Side-chain replacements in a nanobody against an HTH tetR-type domain-containing protein

Target, the HTH tetR-type domain-containing protein: MTARSSKAREIMACTRQLLTAGGYKSFSYADIAAQVDIRKASIHHHFPGKADLVKAVVEEYRAEAQAGMQAMDEQINDPLNEVKAYVDYWAHCIKEGTSPFCICAMLAAEMPTLPPDVATEVSGHFSDLSGWLARQLSKGAASGVFQLSDSAENEAKTLMASVHGAMLAARAFNNAGMFEQITYPLLHKLIKNV

Starting nanobody, numbered sequentially along the chain: EVQLLESGGGEVQPGGSLRLSCAASGFTISDASTSWYRQAPGKQREWVSVITSAGLTFYAESVKGRFTISRDNAKNTLYLQMSSLRAEDTAVYYCAKESWEGPYYKLYWGQGTLVTVKP

This is the structural model for those sequences.
């Protein structure tokens, strides 16, 4: 992957913030130009179209998410605590306000009108994440830590959807604490009682 | 900056009890998930228990029903109450604080306290 210039990284960082706040349709290159303090022509030099820019941002987001899941695998190596750490990552982001919403969830709500290349990357992110969650749930079920009432794949999608719904609820009620109030009982329900 | 200092380790007979403490500084203990890990001689460090910022608790299967994690927010201290101790519980016990550098998961560690369950 070719290294990006400092300006391209600034444009992408600004774009990520705008996507988090309002999604694909919520901003233009004029908004980015004002925030980064550059001309629109300079943005077009780095990213010919908005679809190119947003695709690059989602690609970077996917790579970061994969590396984050790998870091949890390496440092925790326990399916219960890894699933808990996934939930805690978002609780942390929401509490700190650093990344209070998944940009892929914002984009998924706009899927019918997204450029095809962007839509492909958004779908890929959810496949990556649900695949990782399914692996943790499968490992925990096999070792007797989790009790699953459906396939690990379906339970992973349910958990992933619930975490994203909890982000939405925290935003809708302007209450960061609601995220944990929704998600931690769901974690407890996965644990096998003996 | 972030510092974790374990205490309360020692020698105990099988079936006995110990209470470990972890004094935290550089952060408020109720603002993060904090956990206990242990490392027996010749083995990898393994997760034992965690208490979340919200106060929810989770345990490894090997200690469930015998160990209780708790905290005292006024003292900024994490605890592990260990009961019904067995020879396989002999290990250095570490306190850890959960953190992230961007999306990258990271644990801050204490120095550890040795628990020995004598035959």
């Amino acid at each position: 992957m070719t290294a990006r210039s400092s300006k391209a990284r600034e444009i992408m960082a600004c774009t990520r913030q705008l996507l988090t706040a309002g999604g694909y349709k919520s901003f233009s290159y004029a908004d980015i130009a004002a925030q980064v303090d550059i001309r629109k022509a300079s943005i077009h030099h780095h990213f010919p179209g908005k679809a190119d820019l947003v695709k690059a941002v989602v690609e970077e987001y996917r790579a970061e998410a994969q590396a984050g899941m790998q870091a949890m695998d390496e440092q925790i190596n326990d399916p219960l605590n890894e699933v808990k750490a996934y939930v805690d990552y978002w609780a942390h982001c929401i509490k700190e306000g650093t990344s209070p919403f998944c940009i892929c969830a914002m984009l998924a709500a706009e899927m019918p009108t997204l450029p095809p290349d962007v839509a492909t990357e958004v779908s890929g992110h959810f496949s990556d994440l649900s695949g990782w969650l399914a692996r943790q749930l499968s490992k925990g079920a096999a070792s007797g830590v989790f009790q699953l009432s459906d396939s690990a794949e379906n339970e992973a999608k349910t958990l992933m959807a619930s975490v994203h719904g909890a982000m939405l609820a925290a935003r809708a009620f302007n209450n960061a604490g609601m995220f944990e109030q929704i998600t931690y009982p769901l974690l407890h329900k996965l644990i096998k009682n003996v | 900056e972030v510092q974790l200092l374990e205490s309360g380790g020692g020698e105990v007979q099988p079936g006995g009890s110990l209470r470990l403490s972890c004094a935290a500084s550089g952060f408020t203990i109720s603002d993060a998930s904090t956990s206990w890990y242990r490392q027996a001689p010749g083995k990898q460090r393994e997760w034992v228990s965690v208490i979340t910022s919200a106060g929810l608790t989770f345990y490894a299967e090997s200690v469930k029903g015998r160990f209780t994690i708790s905290r005292d927010n006024a003292k900024n201290t994490l605890y592990l109450q260990m009961s019904s101790l067995r020879a396989e519980d002999t290990a250095v016990y570490y306190c850890a604080k959960e953190s992230w550098e961007g999306p990258y998961y990271k644990l801050y560690w204490g120095q550890g306290t040795l628990v020995t369950v004598k035959p």

All structures and changes in binding described here were computed, not measured.

1. Y105W, in the binder's CDR3 loop, greatly reduced predicted binding. Tyr105 had rested against target Ala71, Met72, Gln75, Ile76 and Ala85, a largely nonpolar helical patch, and made a backbone hydrogen bond to Gln75. With tryptophan, the nanobody could not be placed reliably on the target. The double ring may have been too large for this site, and the starting design remained the running best.

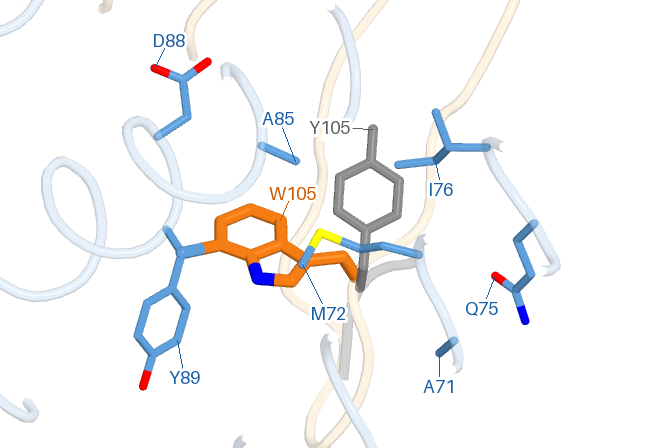
Y105W beside target Ala71, Met72, Gln75, Ile76 and Ala85, with the old side chain in gray, the new one in orange and target residues in blue. Here and below, any dashes link polar atoms that lie close in one sampled model; the text goes by what most predictions agree on, which may be fewer bonds.

2. W100T, also in CDR3, was strongly disfavored by the calculation. Binder Trp100 had lain against target Asp88, Tyr89 and His92, and no dependable complex emerged without it. A small, branched threonine probably could not cover the stretch of helix spanned by the broad indole ring.

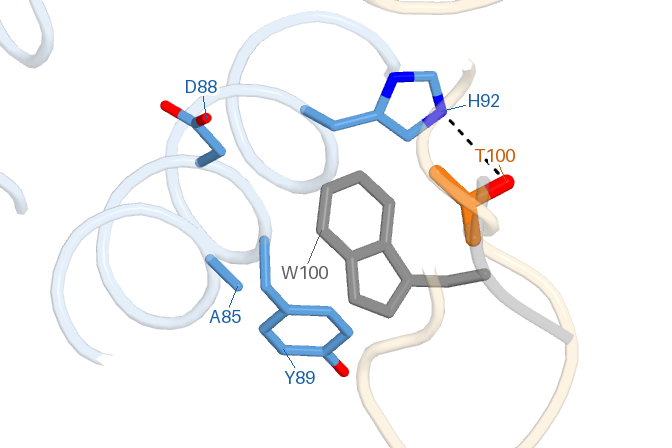
W100T with target Ala85, Asp88, Tyr89 and His92.

3. With Y104L in CDR3, predicted binding improved. Leucine touched target Ala67, just as tyrosine had, but new contacts appeared nearby: binder Trp100 reached target Ala85, and binder Pro103 reached target Tyr89. The benefit may therefore have come from the way the loop settled. This design became the running best.

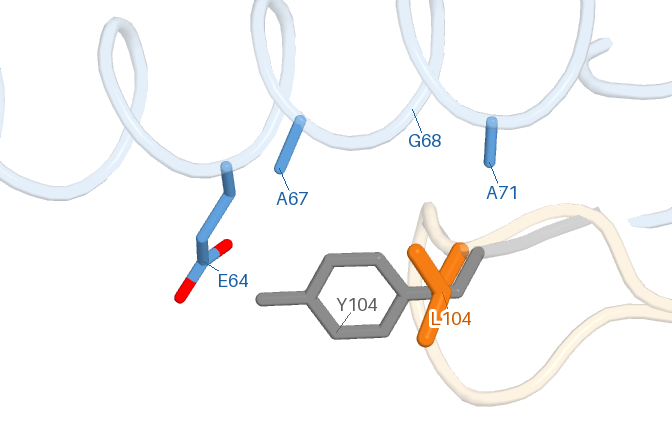
Y104L near target Glu64, Ala67, Gly68 and Ala71.

4. Computed binding went down sharply with the CDR3 pair E98R+Y105N. Binder Glu98 had formed a salt bridge with target Lys84, while binder Tyr105 had covered the patch around target Met72 and Ile76. The new complex was too uncertain to interpret. Arginine could have repelled the lysine, and asparagine offered little nonpolar surface, but the two effects could not be separated.

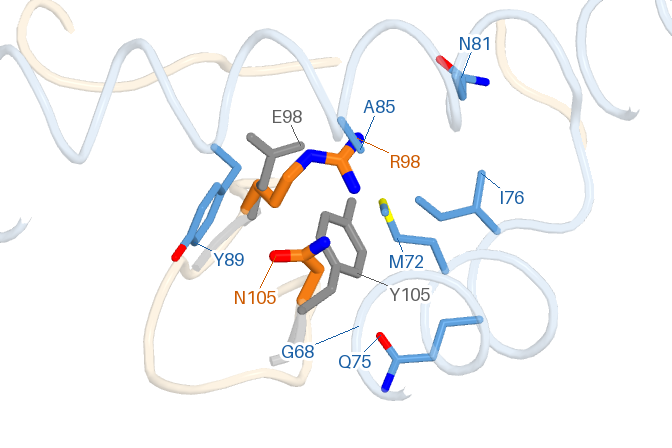
E98R+Y105N with target Met72, Gln75, Ile76, Asn81 and Ala85.

5. The design carrying P103L in CDR3 was predicted to bind better. Proline had contacted target Glu64 and Tyr89; leucine kept both and extended to Tyr61 and Ala65, although binder Trp100 lost its contact with target Ala85. The longer nonpolar side chain plausibly filled the space beside the target tyrosines, and removing proline may also have relaxed the loop. Leu103 joined Leu104 in the running best.

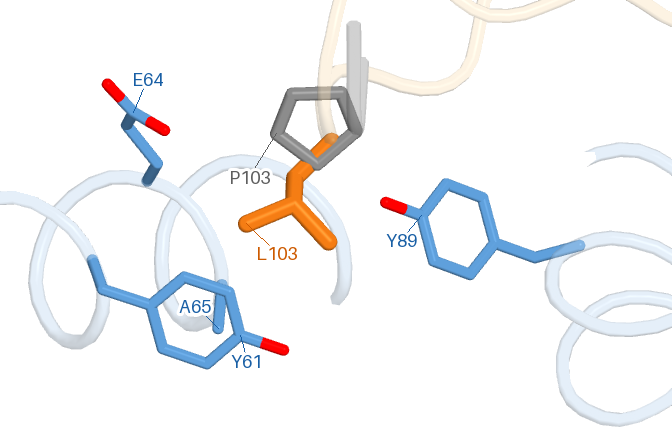
P103L among target Tyr61, Glu64, Ala65 and Tyr89.

6. Y105F left predicted binding essentially unchanged. Phenylalanine preserved the contacts with target Met72, Gln75 and Ile76 and the backbone hydrogen bond to Gln75, and it also touched Ala71. This suggested that the ring did the work and the tyrosine hydroxyl was dispensable. The replacement was not adopted at this step.

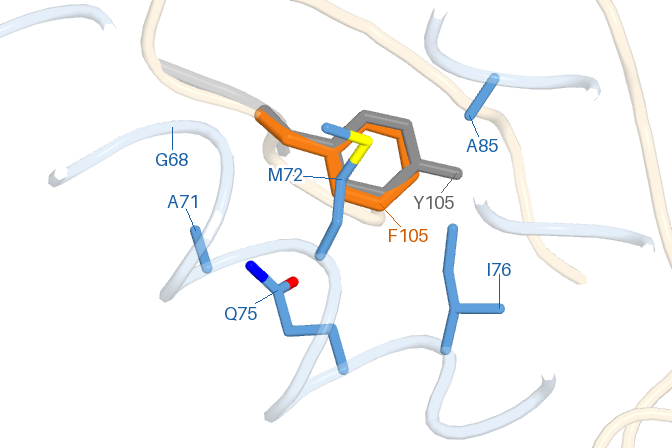
Y105F beside target Ala71, Met72, Gln75 and Ile76.

7. W100E underperformed the running best in silico by a wide margin. The ring that had met target Asp88, Tyr89 and His92 was gone, and the binder had no well-defined position. Glutamate would have brought a negative charge near Asp88, but neutral threonine had also fared badly, so loss of the ring was the simpler explanation.

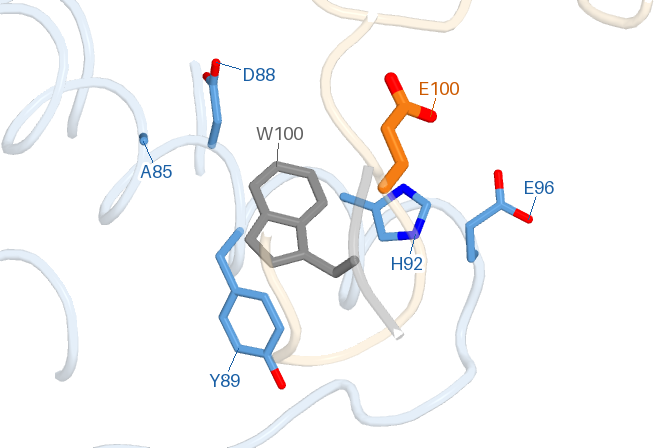
W100E, laid onto the earlier design's pose, with target Asp88, Tyr89, His92 and Glu96.

8. L56Y+Y105F, pairing a CDR2 replacement with one in CDR3, was favored by the calculation. Binder Leu56 had touched only target Tyr184, whereas Tyr56 also reached Pro185 and His188. Nearby, binder Thr52 and Ala54 gained contacts with target Tyr184 and Glu180, respectively, and binder Thr57 gained a backbone hydrogen bond to target His188. Binder Phe105 sat as in design 6. Because Y105F alone had been neutral on the same background, the gain probably came from the broader reach of Tyr56. Both replacements entered the running best.

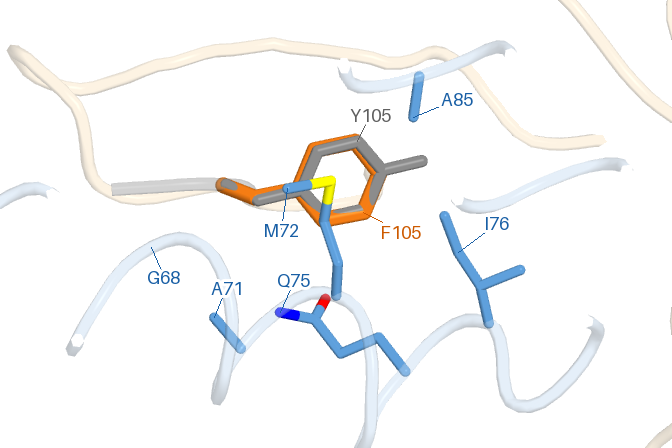
Y105F with target Gly68, Ala71, Met72, Gln75 and Ile76.

9. Predicted binding fell steeply with E98L. Binder Glu98 had paired with target Lys84 while lying close to the like-charged target Asp88. Leucine removed both the attraction and the repulsion, and no trustworthy arrangement of the two proteins was found. The salt bridge apparently outweighed the cost of the neighboring negative charge.

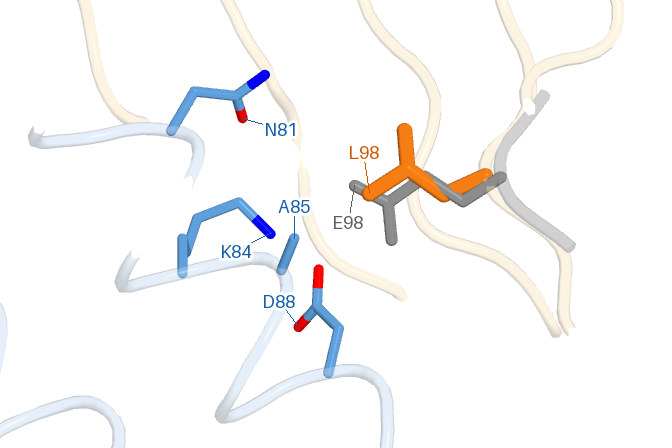
E98L near target Asn81, Lys84, Ala85 and Asp88.

10. The design with S33W, in CDR1, was predicted to bind far worse. Binder Ser33 had hydrogen-bonded to target Asp88. Tryptophan also did so, added a bond to target Tyr184 and pressed against Asp88, Ala91 and His92. Despite further gains elsewhere, binder Thr52 lost target Lys84, and binder Phe105 lost its packing against target Ala71 and Gln75. The bulky ring may have shifted the binder out of its better fit, so added contacts were a poor guide here.

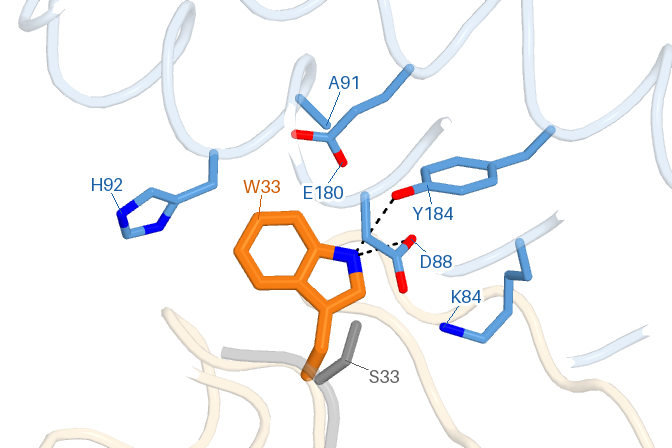
S33W among target Asp88, Ala91, His92 and Tyr184.

11. F58K, in CDR2, caused a large drop in computed binding. Binder Phe58 had nestled among target Leu80, Lys84, Tyr184, Leu187, His188 and Ile191. The lysine variant gave no credible complex, probably because it put a positive charge into a mostly hydrophobic site that already bordered a lysine.

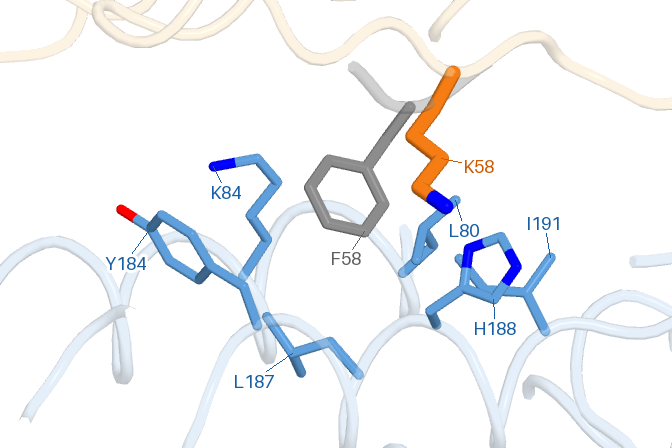
F58K with target Leu80, Lys84, Tyr184, Leu187, His188 and Ile191.

12. The calculation heavily disfavored E98W. Tryptophan could not replace the salt bridge to target Lys84, and the binder's placement was again uncertain. Crowding may have contributed, but the similar result with leucine pointed to the missing negative charge as the shared cause.

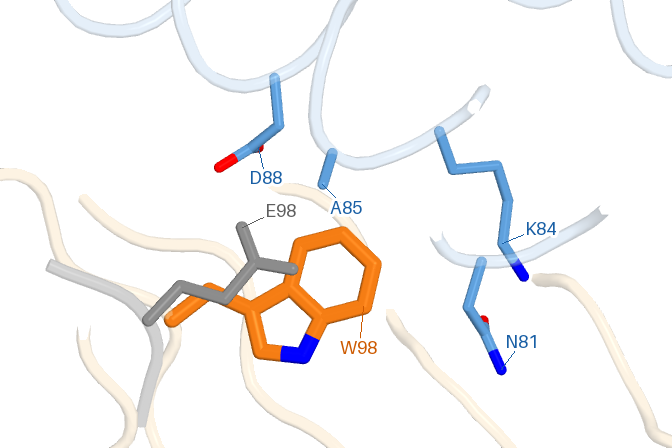
E98W beside target Asn81, Lys84, Ala85 and Asp88.

13. After L104F, predicted binding was about the same. Phenylalanine kept leucine's contact with target Ala67 and added Ala71, while binder Tyr56 lost target His188. An aromatic ring was thus tolerated at binder position 104. Tyrosine's earlier disadvantage may have involved its hydroxyl, although the surrounding design had since changed. The running best kept Leu104.

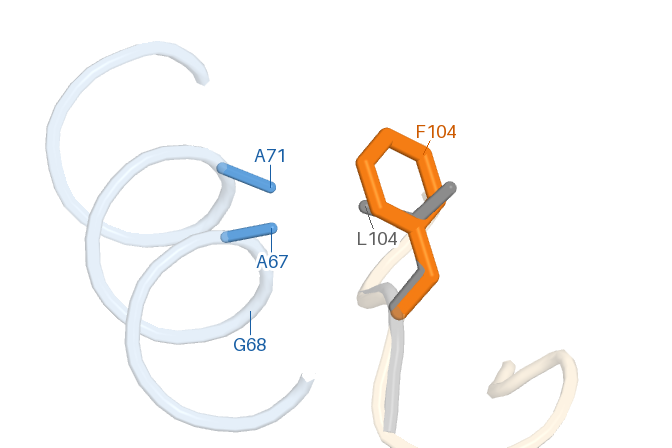
L104F near target Ala67, Gly68 and Ala71.

14. S33H+L103I greatly reduced predicted binding. Histidine retained the hydrogen bond to target Asp88 and added one to Tyr184, while isoleucine missed target Tyr61, which leucine had reached. Some contacts formed elsewhere, but binder Thr52, Ser53 and Ala54 lost theirs with target Lys84, Lys95 and Glu180, respectively. A larger residue at position 33 may have displaced CDR2, though isoleucine's different branching could also have contributed.

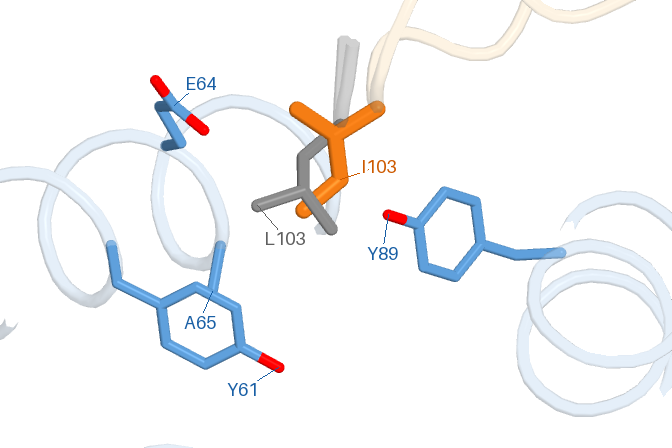
L103I among target Tyr61, Glu64, Ala65 and Tyr89.

15. Computed binding went far down with S33N+T57H, in CDR1 and CDR2. Asparagine still hydrogen-bonded to target Asp88, but binder His57 made no lasting contact, whereas Thr57 had made a backbone hydrogen bond to target His188. Binder Thr52, Ser53 and Ala54 also parted from target Tyr184, Lys95 and Glu180, respectively. CDR2 seemed to have loosened, and either replacement could have been responsible.

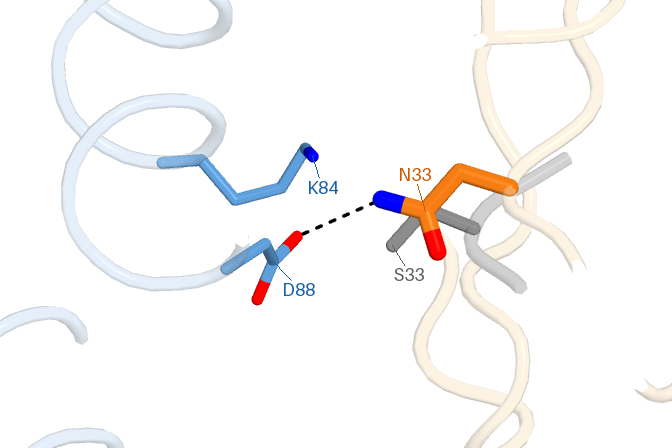
S33N with target Lys84 and Asp88.

16. W100D badly underperformed in silico. As with threonine and glutamate, removing the ring that lay against target Asp88, Tyr89 and His92 left no reliable model of the complex. Together, these variants suggested a need for a large, flat side chain, although no other aromatic residue was tried there.

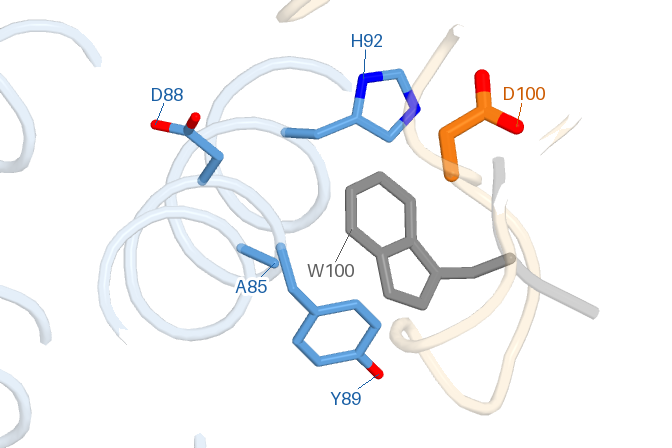
W100D beside target Ala85, Asp88, Tyr89 and His92.

17. The S33K+E98L design was predicted to bind much worse. Binder Ser33 and Glu98 had engaged target Asp88 and Lys84, respectively, and the new contacts could not be assigned with confidence. Lysine might in principle have paired with Asp88, but it did not rescue E98L, which had been strongly disfavored alone. Its own effect remained unknown.

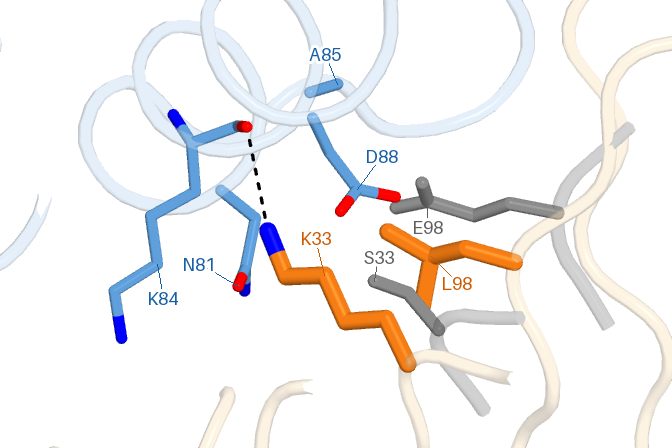
S33K+E98L near target Asn81, Lys84, Ala85 and Asp88.

18. Y56F made no appreciable difference to computed binding. Phenylalanine stayed against target Tyr184 and Pro185 and exchanged His188 for Gln181. The aromatic ring therefore seemed more important than the hydroxyl or the side-chain contact with His188. Tyr56 stayed in the running best.

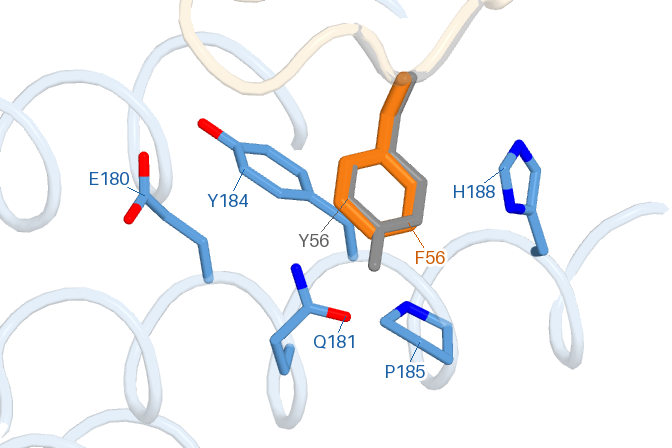
Y56F with target Gln181, Tyr184, Pro185 and His188.

The best design overall was design 8, carrying L56Y+P103L+Y104L+Y105F. It was predicted to bind far better than the start, and its interface was modelled with confidence.

Final sequence: EVQLLESGGGEVQPGGSLRLSCAASGFTISDASTSWYRQAPGKQREWVSVITSAGYTFYAESVKGRFTISRDNAKNTLYLQMSSLRAEDTAVYYCAKESWEGLLFKLYWGQGTLVTVKP

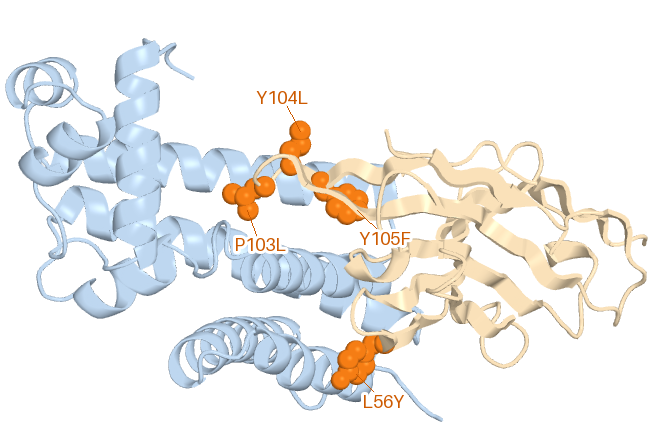
The whole final complex, with the target in pale blue, the binder in pale orange and the side chains of L56Y+P103L+Y104L+Y105F as orange spheres.

Against this target, the predictions favored nonpolar side chains of suitable size around a few polar anchors. In the binder's CDR3, that meant tryptophan at 100 against target Asp88, Tyr89 and His92, leucine at 103 reaching target Tyr61, leucine or phenylalanine at 104, and phenylalanine or tyrosine at 105 over target Met72 and Ile76. In CDR2, it meant tyrosine or phenylalanine at 56 against target Tyr184 and Pro185, and phenylalanine at 58 among target Leu80, Leu187 and Ile191.

The favored anchors were binder Glu98, paired with target Lys84, and the small binder Ser33, hydrogen-bonded to target Asp88. Binder Tyr37, Ser53 and Thr57 also made hydrogen bonds, but none was varied alone. The changes to avoid, according to the calculation, were removing the negative charge at 98, placing small or acidic residues at 100, putting lysine at 58, and enlarging position 33 or 105 to tryptophan.